The target is the anaerobic ribonucleoside-triphosphate reductase-activating protein from the Terrabacteria group, or possibly one domain of it.

Target sequence: MNYATIKYCDVANGTGVRTVLFVSGCRLHCPFCFNEAAWNFHAGTPFTKDVEDTIIESLKPVYIDGLSVLGGEPTEPENQEGLVDFMERVHNLFPQKSIWMYTGHTWDQLMPGGCQYTPFTMRILKTLDVLVDGPFIQAQKDITLRFRGSANQRLIDVPQSLAQNRVILWHDDPLFDSHTWD

Starting binder sequence: NYREVFGSKEQYEAAARVVREILSEEGVNDLEEEDLRELAIILSEVQSPEEGVERALEYLERRYN

A model of the two together, with the target as the first chain:
């Protein structure tokens, strides 16, 4: 697996301040994609043990609230295989911190029988607090949305959705409903 | 412009808290608002935690030296 970049004090891709891993590789190729450079599975840098250790060190300070996984498409089979052990390692080392993942696919596509389902999918989902699902759709773009670019995308509470065997939406504090400078 | 870098006041305030905590550990506690804004931008762009501290201290040295 390769990754495109890592951001160490990101505030745009999940609650609080987060380390963000942008993986390489995407077959979805959404129209108006903001990150076409990450579509190539061979772009960027190999995701080595040294890179994992660097990310883990970045998660230790109390002011870092968690890890977010984005990029190309984290749910591509190659990326699921490359991510699963690392994501379980983070989950076990930092049980008080959150893990978020973004996908251009939907929850149903990640369930058994879905097009993105692999032997690694349930292990990955069990590490997540929030899954942001759905492709970016330009016609539904809304700059006031928190943590998503278009109205079709969902913020999914993964532990509750797995426990209830249905999509349960994640809700933050109502005081943070705006994605503007008001 | 820091408002173009951070999409909301909430996002900026989160970054600003990190700036204050990092620099407090380096003995810097009385940041001007303009410097806090610039330092938040700097920290949003770094490629490692160590780079963040280094660039922040370099910024302050240039500003006040």
């Amino acid at each position: 697996m390769n990754y495109a970049t890592i951001k160490y004090c990101d505030v745009a891709n999940g609650t609080g301040v987060r380390t963000v891993l942008f993986v390489s590789g995407c077959r979805l190729h959404c129209p108006f994609c903001f990150n076409e450079a990450a579509w190539n599975f061979h772009a960027g840098t190999p995701f080595t043990k040294d890179v994992e250790d660097t990310i883990i060190e970045s998660l230790k300070p109390v002011y870092i609230d968690g890890l977010s996984v984005l990029g190309g498409e984290p749910t591509e089979p190659e990326n699921q295989e490359g991510l699963v052990d690392f994501m379980e390692r983070v989950h076990n080392l930092f049980p008080q911190k959150s893990i978020w993942m973004y996908t251009g696919h939907t929850w149903d596509q990640l369930m058994p029988g879905g097009c993105q389902y692999t032997p690694f999918t349930m292990r990955i989902l069990k590490t997540l607090d929030v899954l942001v699902d759905g492709p970016f759709i330009q016609a539904q773009k809304d700059i006031t949305l928190r943590f998503r670019g278009s109205a079709n995308q969902r913020l999914i509470d993964v532990p509750q959705s797995l426990a209830q065997n249905r999509v349960i939406l994640w809700h933050d504090d109502p005081l943070f409903d705006s994605h503007t400078w008001d | 412009n820091y408002r173009e870098v951070f999409g909301s006041k909430e996002q900026y305030e989160a970054a600003a808290r990190v700036v204050r905590e990092i620099l407090s550990e380096e003995g810097v506690n009385d940041l001007e608002e303009e410097d806090l804004r610039e330092l938040a931008i700097i920290l949003s762009e770094v490629q490692s935690p160590e780079e963040g501290v280094e660039r922040a201290l370099e910024y302050l040295e240039r500003r006040y030296n």

Every structure and binding effect described here is predicted by computation, not measured in a laboratory.

## Round 1

The binder receives threonine in place of Val18, in helix 2, and methionine in place of Gln47, in a loop. The starting design, our first incumbent, cannot be placed reliably on the target, so neither residue has known contacts. When the pair is modeled, the complex is destabilized. The variant's placement is also uncertain, leaving no contacts to explain why.

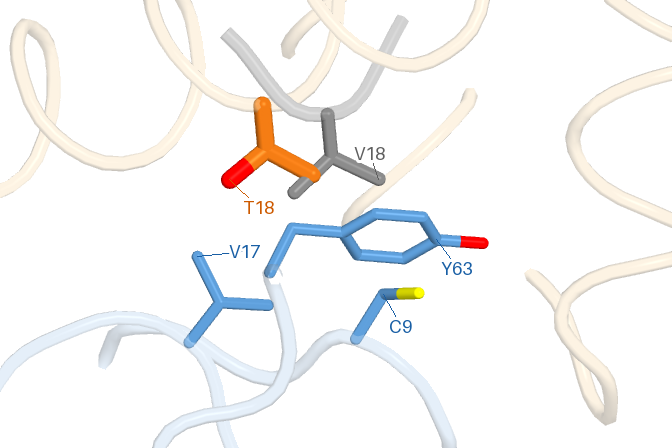
Threonine in place of Val18 near target Cys9, Val17 and Tyr63, with the old side chain gray, the new one orange and target residues blue. Here and below, any dashes link polar atoms that lie close in one sampled model; the text goes by what most predictions agree on, which may be fewer bonds.

## Round 2

The same two substitutions return with lysine in place of Glu10, in helix 2. Against the incumbent, the trio is a probable wash. Lysine may offset the pair's cost, but there is still no dependable pose to show how.

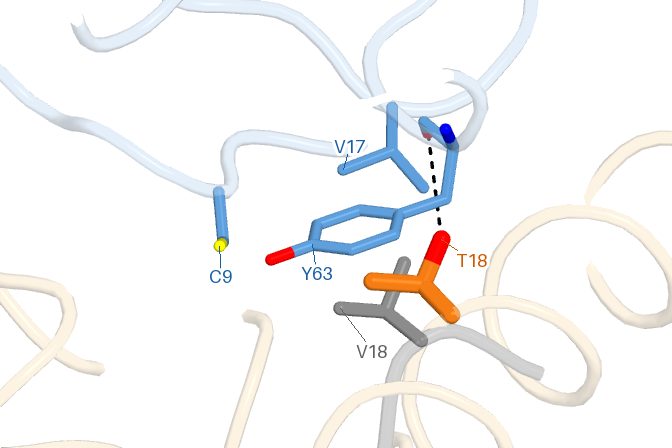
Threonine in place of Val18, with target Cys9, Val17 and Tyr63.

## Round 3

Helix 2 takes lysine in place of both Glu10 and Glu13. This variant is predicted to associate less readily than the incumbent. Its position remains unresolved, and reversing these two charges appears insufficient to anchor it.

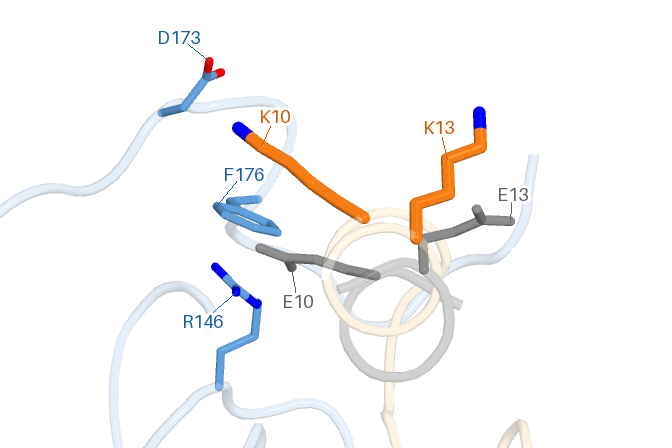
Lysine in place of Glu10 and Glu13, with target Arg146, Asp173 and Phe176.

## Round 4

Next come valine in place of Phe6 in helix 1, tyrosine in place of Glu10, and glycine in place of Ser44 in helix 3. In the model, the combination seems to hurt binding. No clear interface emerges, though valine and glycine both tend to destabilize helices.

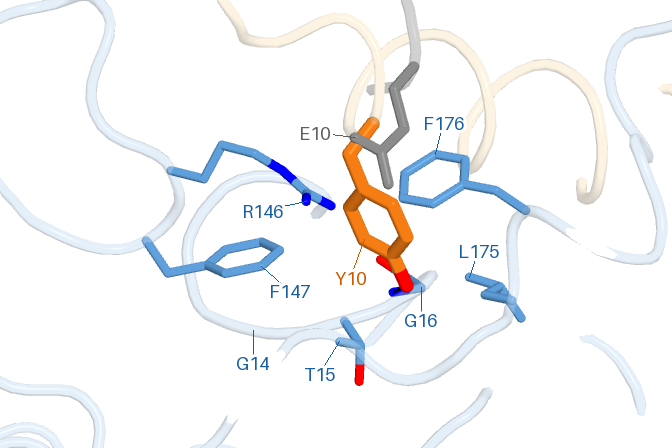
Tyrosine in place of Glu10, with target residues including Thr15, Arg146 and Phe147.

## Round 5

The binder takes glutamate in place of Arg3 in helix 1, alanine in place of the loop residue Ser8, and arginine in place of Glu10. The predicted effect is unfavorable. With docking still uncertain, the cause is unknown, and the starting design remains the incumbent.

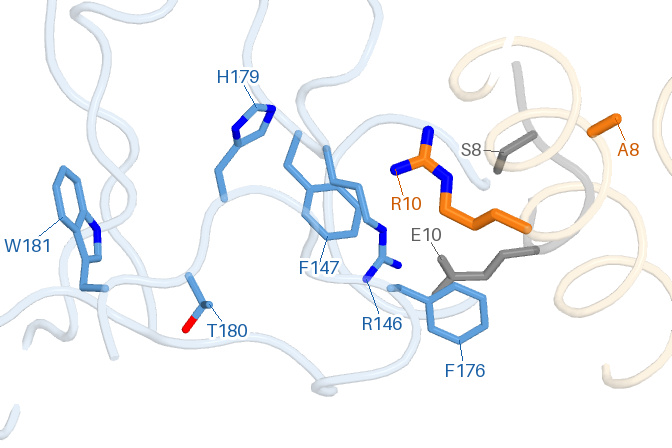
Arginine in place of Glu10 and alanine in place of Ser8, with target residues including Arg146, Phe147 and Trp181.

## Round 6

Three substitutions fall in helix 2: lysine in place of Glu10, threonine in place of Val18, and leucine in place of Ile22. With them, predicted binding is far stronger than for the incumbent, and all three are kept.

A credible pose now appears. Lys10 forms a salt bridge with target Asp172, which glutamate would be expected to repel. Thr18 rests against target Val17 and Tyr63 and hydrogen-bonds to the Tyr63 backbone, something valine's side chain cannot do. Leu22 also leans on Tyr63. Lys10 and Thr18 brought no gain alongside Met47 in round 2, so Leu22 may complete the fit, but its share is not isolated.

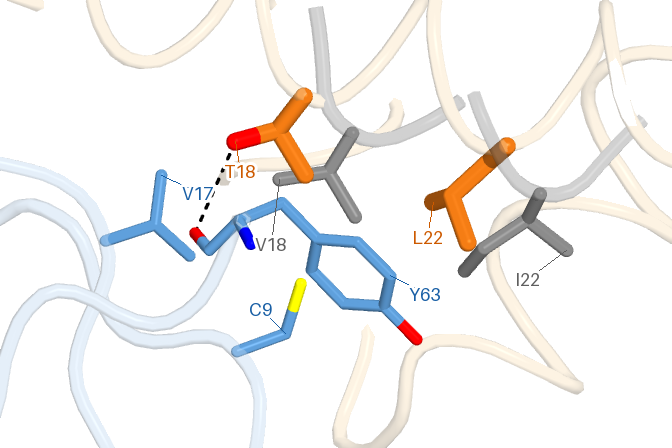
Threonine in place of Val18 and leucine in place of Ile22, with target Cys9, Val17 and Tyr63.

## Round 7

This round puts leucine in place of Ser48, a loop residue that grazes target Tyr8 and Cys9. The modeled complex is greatly destabilized, and Ser48 stays.

Leu48 lies against target Tyr8, and binder Gln47 gains hydrogen bonds to target Thr5 and the Ile6 backbone, while binder Pro49 loses target Tyr63. These contacts hardly explain so large a drop; the loop may prefer a small residue here.

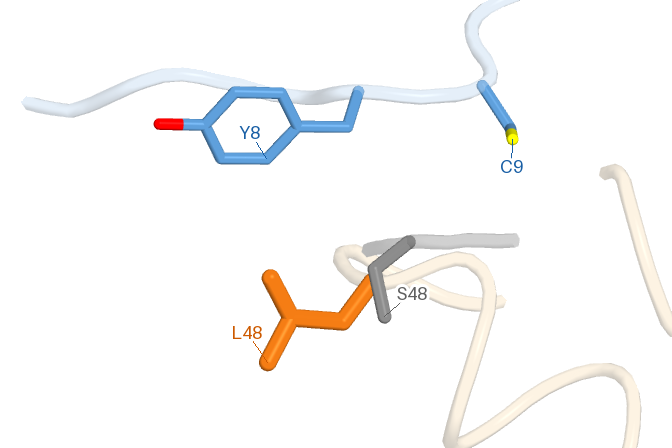
Leucine in place of Ser48, with target Tyr8 and Cys9.

## Round 8

The binder takes methionine in place of Gln47, whose backbone hydrogen-bonds to that of target Tyr8, and glutamine in place of Asn65, which has no lasting target contact. The result is a probable improvement, and both join the incumbent.

Met47 keeps the backbone bond and settles against target Lys7, plausibly along its hydrocarbon stem, although binder Pro49 loses target Tyr63. Gln65 makes no lasting contact, so methionine is the likelier contributor, though it is not tested alone. Rounds 1 and 2 carried it without a gain, suggesting that context matters.

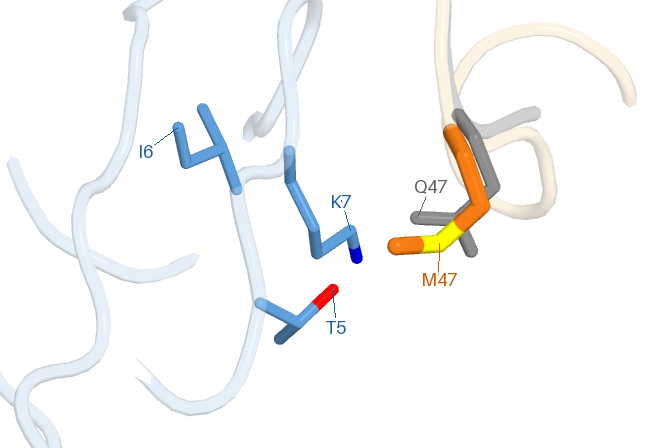
Methionine in place of Gln47, with target Thr5, Ile6 and Lys7.

## Round 9

Here we have lysine in place of Arg3, which lies against target Trp181, and glutamine in place of Met47, which contacts target Lys7 and Tyr8. The variant is expected to associate less readily, so the incumbent stands.

Lys3 still reaches Trp181, and Gln47 keeps the backbone bond but loses the Lys7 packing. That fits a useful role for methionine, though losing arginine's flat, stackable guanidinium group could also contribute.

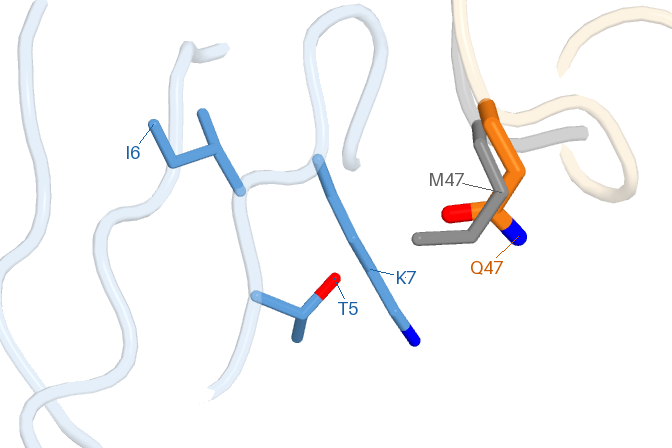
Glutamine in place of Met47, with target Thr5, Ile6 and Lys7.

## Round 10

Helix 4 receives phenylalanine in place of Gly52, which has no persistent contact with the target. Computationally, this seems to help binding, and it is carried forward.

Phe52 makes no persistent contact either, so the interface does not explain the gain. Replacing a flexible glycine may steady the helix or fill space within the binder.

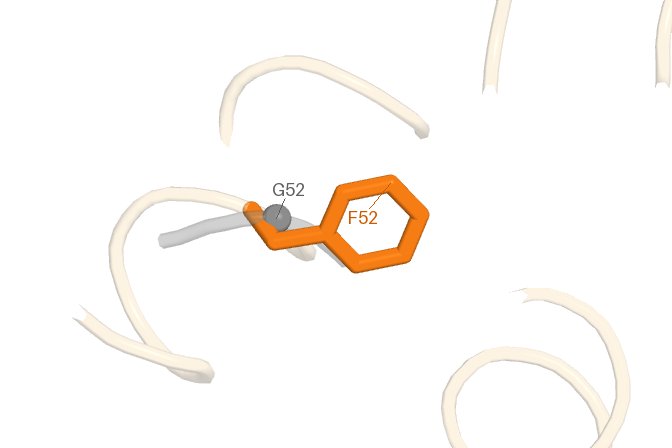
Phenylalanine in place of Gly52, with no target residue close enough to be drawn.

## Round 11

The substitutions are valine in place of Thr18, tyrosine in place of Glu21, and glutamate in place of Met47. Thr18 and Glu21 both meet target Tyr63, while Met47 meets target Lys7 and Tyr8. The predicted effect is strongly unfavorable, and none is kept.

The binder can no longer be placed reliably. Valine removes the hydrogen-bonding hydroxyl, tyrosine adds bulk, and glutamate puts a charge where methionine packed. Any of these could be responsible.

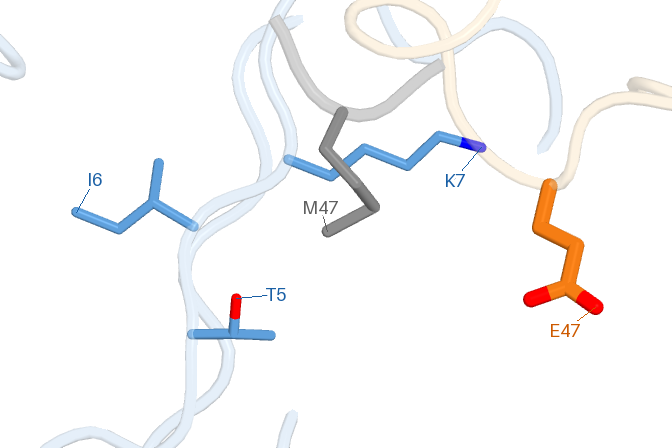
Glutamate in place of Met47, overlaid on the incumbent's pose, with target Thr5, Ile6 and Lys7.

## Round 12

The binder takes tyrosine in place of Ser8, phenylalanine in place of Tyr12, and methionine in place of Pro49. Ser8 brushes target Arg146, Thr180 and Trp181; Tyr12 rests on Trp181; and Pro49 sits against target Tyr8 and Cys9. Predicted binding is about the same as for the incumbent, which stays.

The new tyrosine contacts target Arg146, Phe147, Asp172 and Ser178, hydrogen-bonding to Asp172. Phe12 retains Trp181, while Met49 retains only Cys9. Gains and losses may cancel, or the added contacts may be worth little.

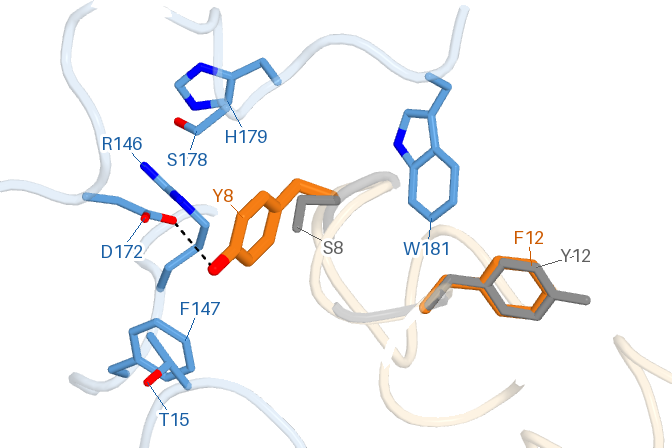
Tyrosine in place of Ser8 and phenylalanine in place of Tyr12, with target residues including Arg146, Phe147, Asp172 and Trp181.

## Round 13

Helix 2 receives tyrosine in place of Gln11 and serine in place of Ala15. Gln11 hydrogen-bonds to the backbone of target Val11, Gly14 and Gly16 and nestles against Gly16 and Phe147; Ala15 skims target Val11 and Val17. In modeling, the complex is severely destabilized, and the pair is dropped.

The pose becomes uncertain. A bulky ring probably cannot reproduce the bonds that glutamine's amide makes with this loop, although serine may share the blame.

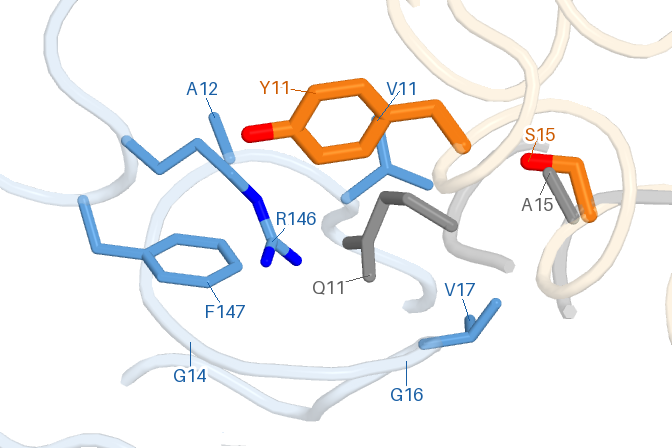
Tyrosine in place of Gln11 and serine in place of Ala15, overlaid on the incumbent's pose, with target residues including Val11, Gly14 and Gly16.

## Round 14

This round tests tyrosine in place of Arg3, which contacts target Trp181. It is a probable impairment, so arginine stays.

Tyr3 also meets Trp181, but binder Tyr12 loses its hold on that ring. The new aromatic side chain may disturb an existing contact while adding little of its own.

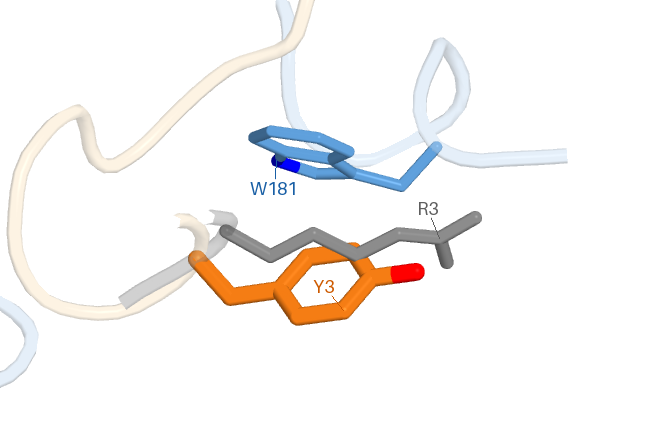
Tyrosine in place of Arg3, with target Trp181.

## Round 15

The loop takes leucine in place of Met47, which lies along target Lys7 and shares a backbone hydrogen bond with Tyr8. This variant is predicted to associate less readily and is set aside.

Leu47 preserves both contacts, but binder Ser44 loses its backbone hydrogen bond to target Lys7. Hydrophobicity alone seems insufficient: methionine's flexible, unbranched chain may fit without shifting its neighbors.

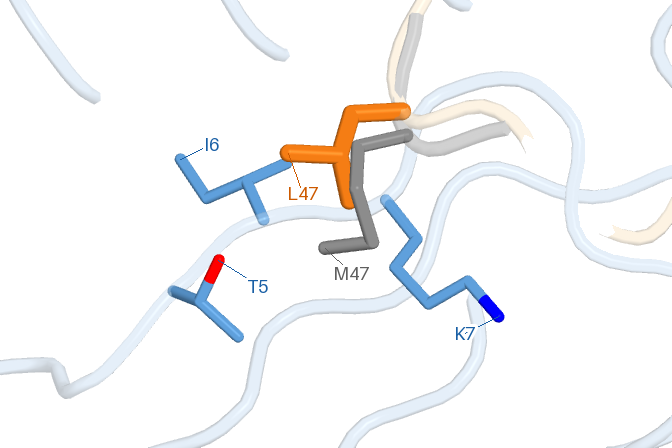
Leucine in place of Met47, with target Thr5, Ile6 and Lys7.

## Round 16

Next are phenylalanine in place of Tyr2, leucine in place of Val46, and asparagine in place of Ser48. Tyr2 rests on target Trp181, Val46 lightly contacts target Lys7 and Tyr8, and Ser48 grazes Tyr8. In the model, the set seems to hurt binding badly, and the incumbent stands.

Phe2 and Asn48 keep their predecessors' contacts, while Leu46 loses its faint ones. That does little to explain the drop, though this is another large loss involving a bigger residue at position 48.

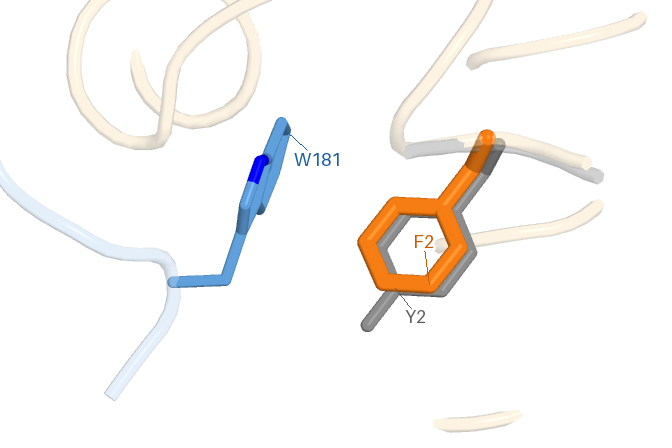
Phenylalanine in place of Tyr2, with target Trp181.

## Round 17

The binder takes leucine in place of Phe6, lysine in place of Glu21, and methionine in place of Glu25. Phe6 contacts target Val11, Glu21 lies against target Tyr63, and Glu25 just reaches Tyr63. The computed effect is strongly unfavorable, and all three are discarded.

No dependable pose remains. Round 11 also replaced Glu21 and lost the pose, which casts suspicion on that position without isolating it.

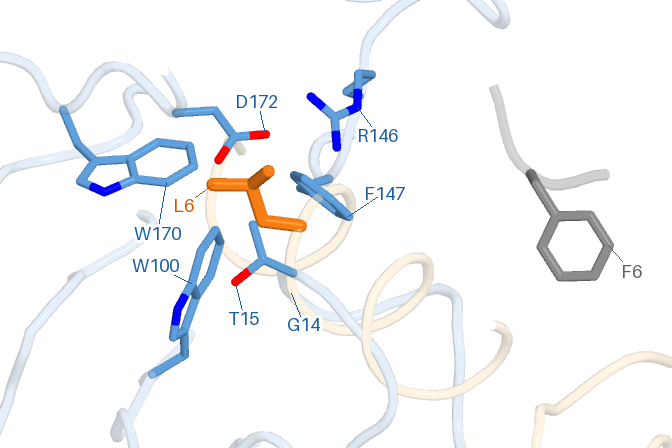
Leucine in place of Phe6, overlaid on the incumbent's pose, with target residues including Gly14, Thr15 and Phe147.

## Round 18

Helix 1 receives methionine in place of Phe6, which sits against target Val11. Predicted binding is about the same as for the incumbent, so phenylalanine stays.

Met6 keeps Val11 and also reaches target Trp181. An aromatic ring is apparently not essential here.

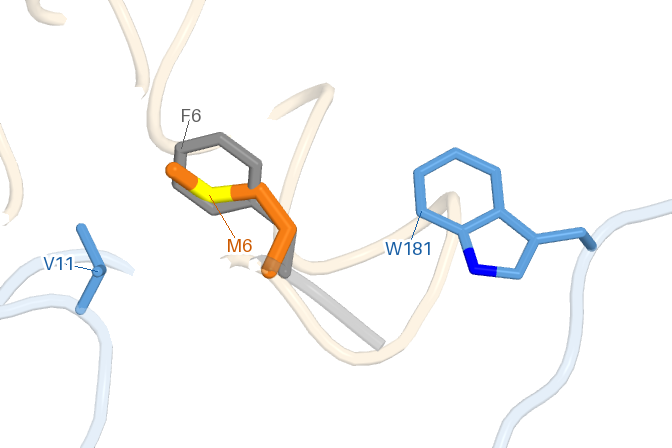
Methionine in place of Phe6, with target Val11 and Trp181.

## What the predictions favor

The best design is the incumbent from round 10, carrying Lys10, Thr18, Leu22, Met47, Phe52 and Gln65. It has a confidently modeled interface and is predicted to bind far better than the start.

Final binder sequence: NYREVFGSKKQYEAAARTVRELLSEEGVNDLEEEDLRELAIILSEVMSPEEFVERALEYLERRYQ

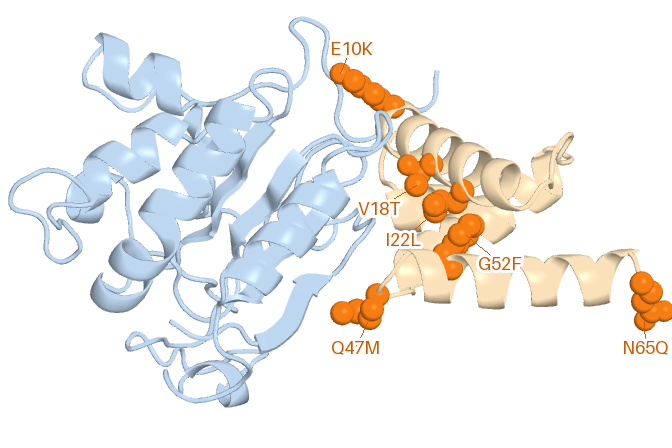
The whole final complex, with the target pale blue, the binder pale orange, and side chains that differ from the start as orange spheres.

The predictions favor a helix 2 that offers lysine at position 10 to target Asp172, glutamine at 11 to the backbone of the target's Val11–Gly16 loop, and threonine at 18 to the backbone of target Tyr63, with binder Glu21 and Leu22 against that tyrosine. Binder Tyr2, Arg3, Lys9 and Tyr12 gather around target Trp181, while phenylalanine or methionine at position 6 covers target Val11.

Along target Lys7, Tyr8 and Cys9, the models favor backbone hydrogen bonds from binder Ser44 and Met47, flexible hydrophobic packing from that methionine, and nonpolar contact from Leu43 and Pro49. Away from the interface, they prefer phenylalanine to glycine at position 52.

They disfavor leucine at binder positions 47 or 48 and tyrosine at 3. Replacing Gln11, Thr18 or Glu21 also looks risky, though that evidence comes from combined substitutions. Extra contacts alone do not reliably improve predicted binding to this target.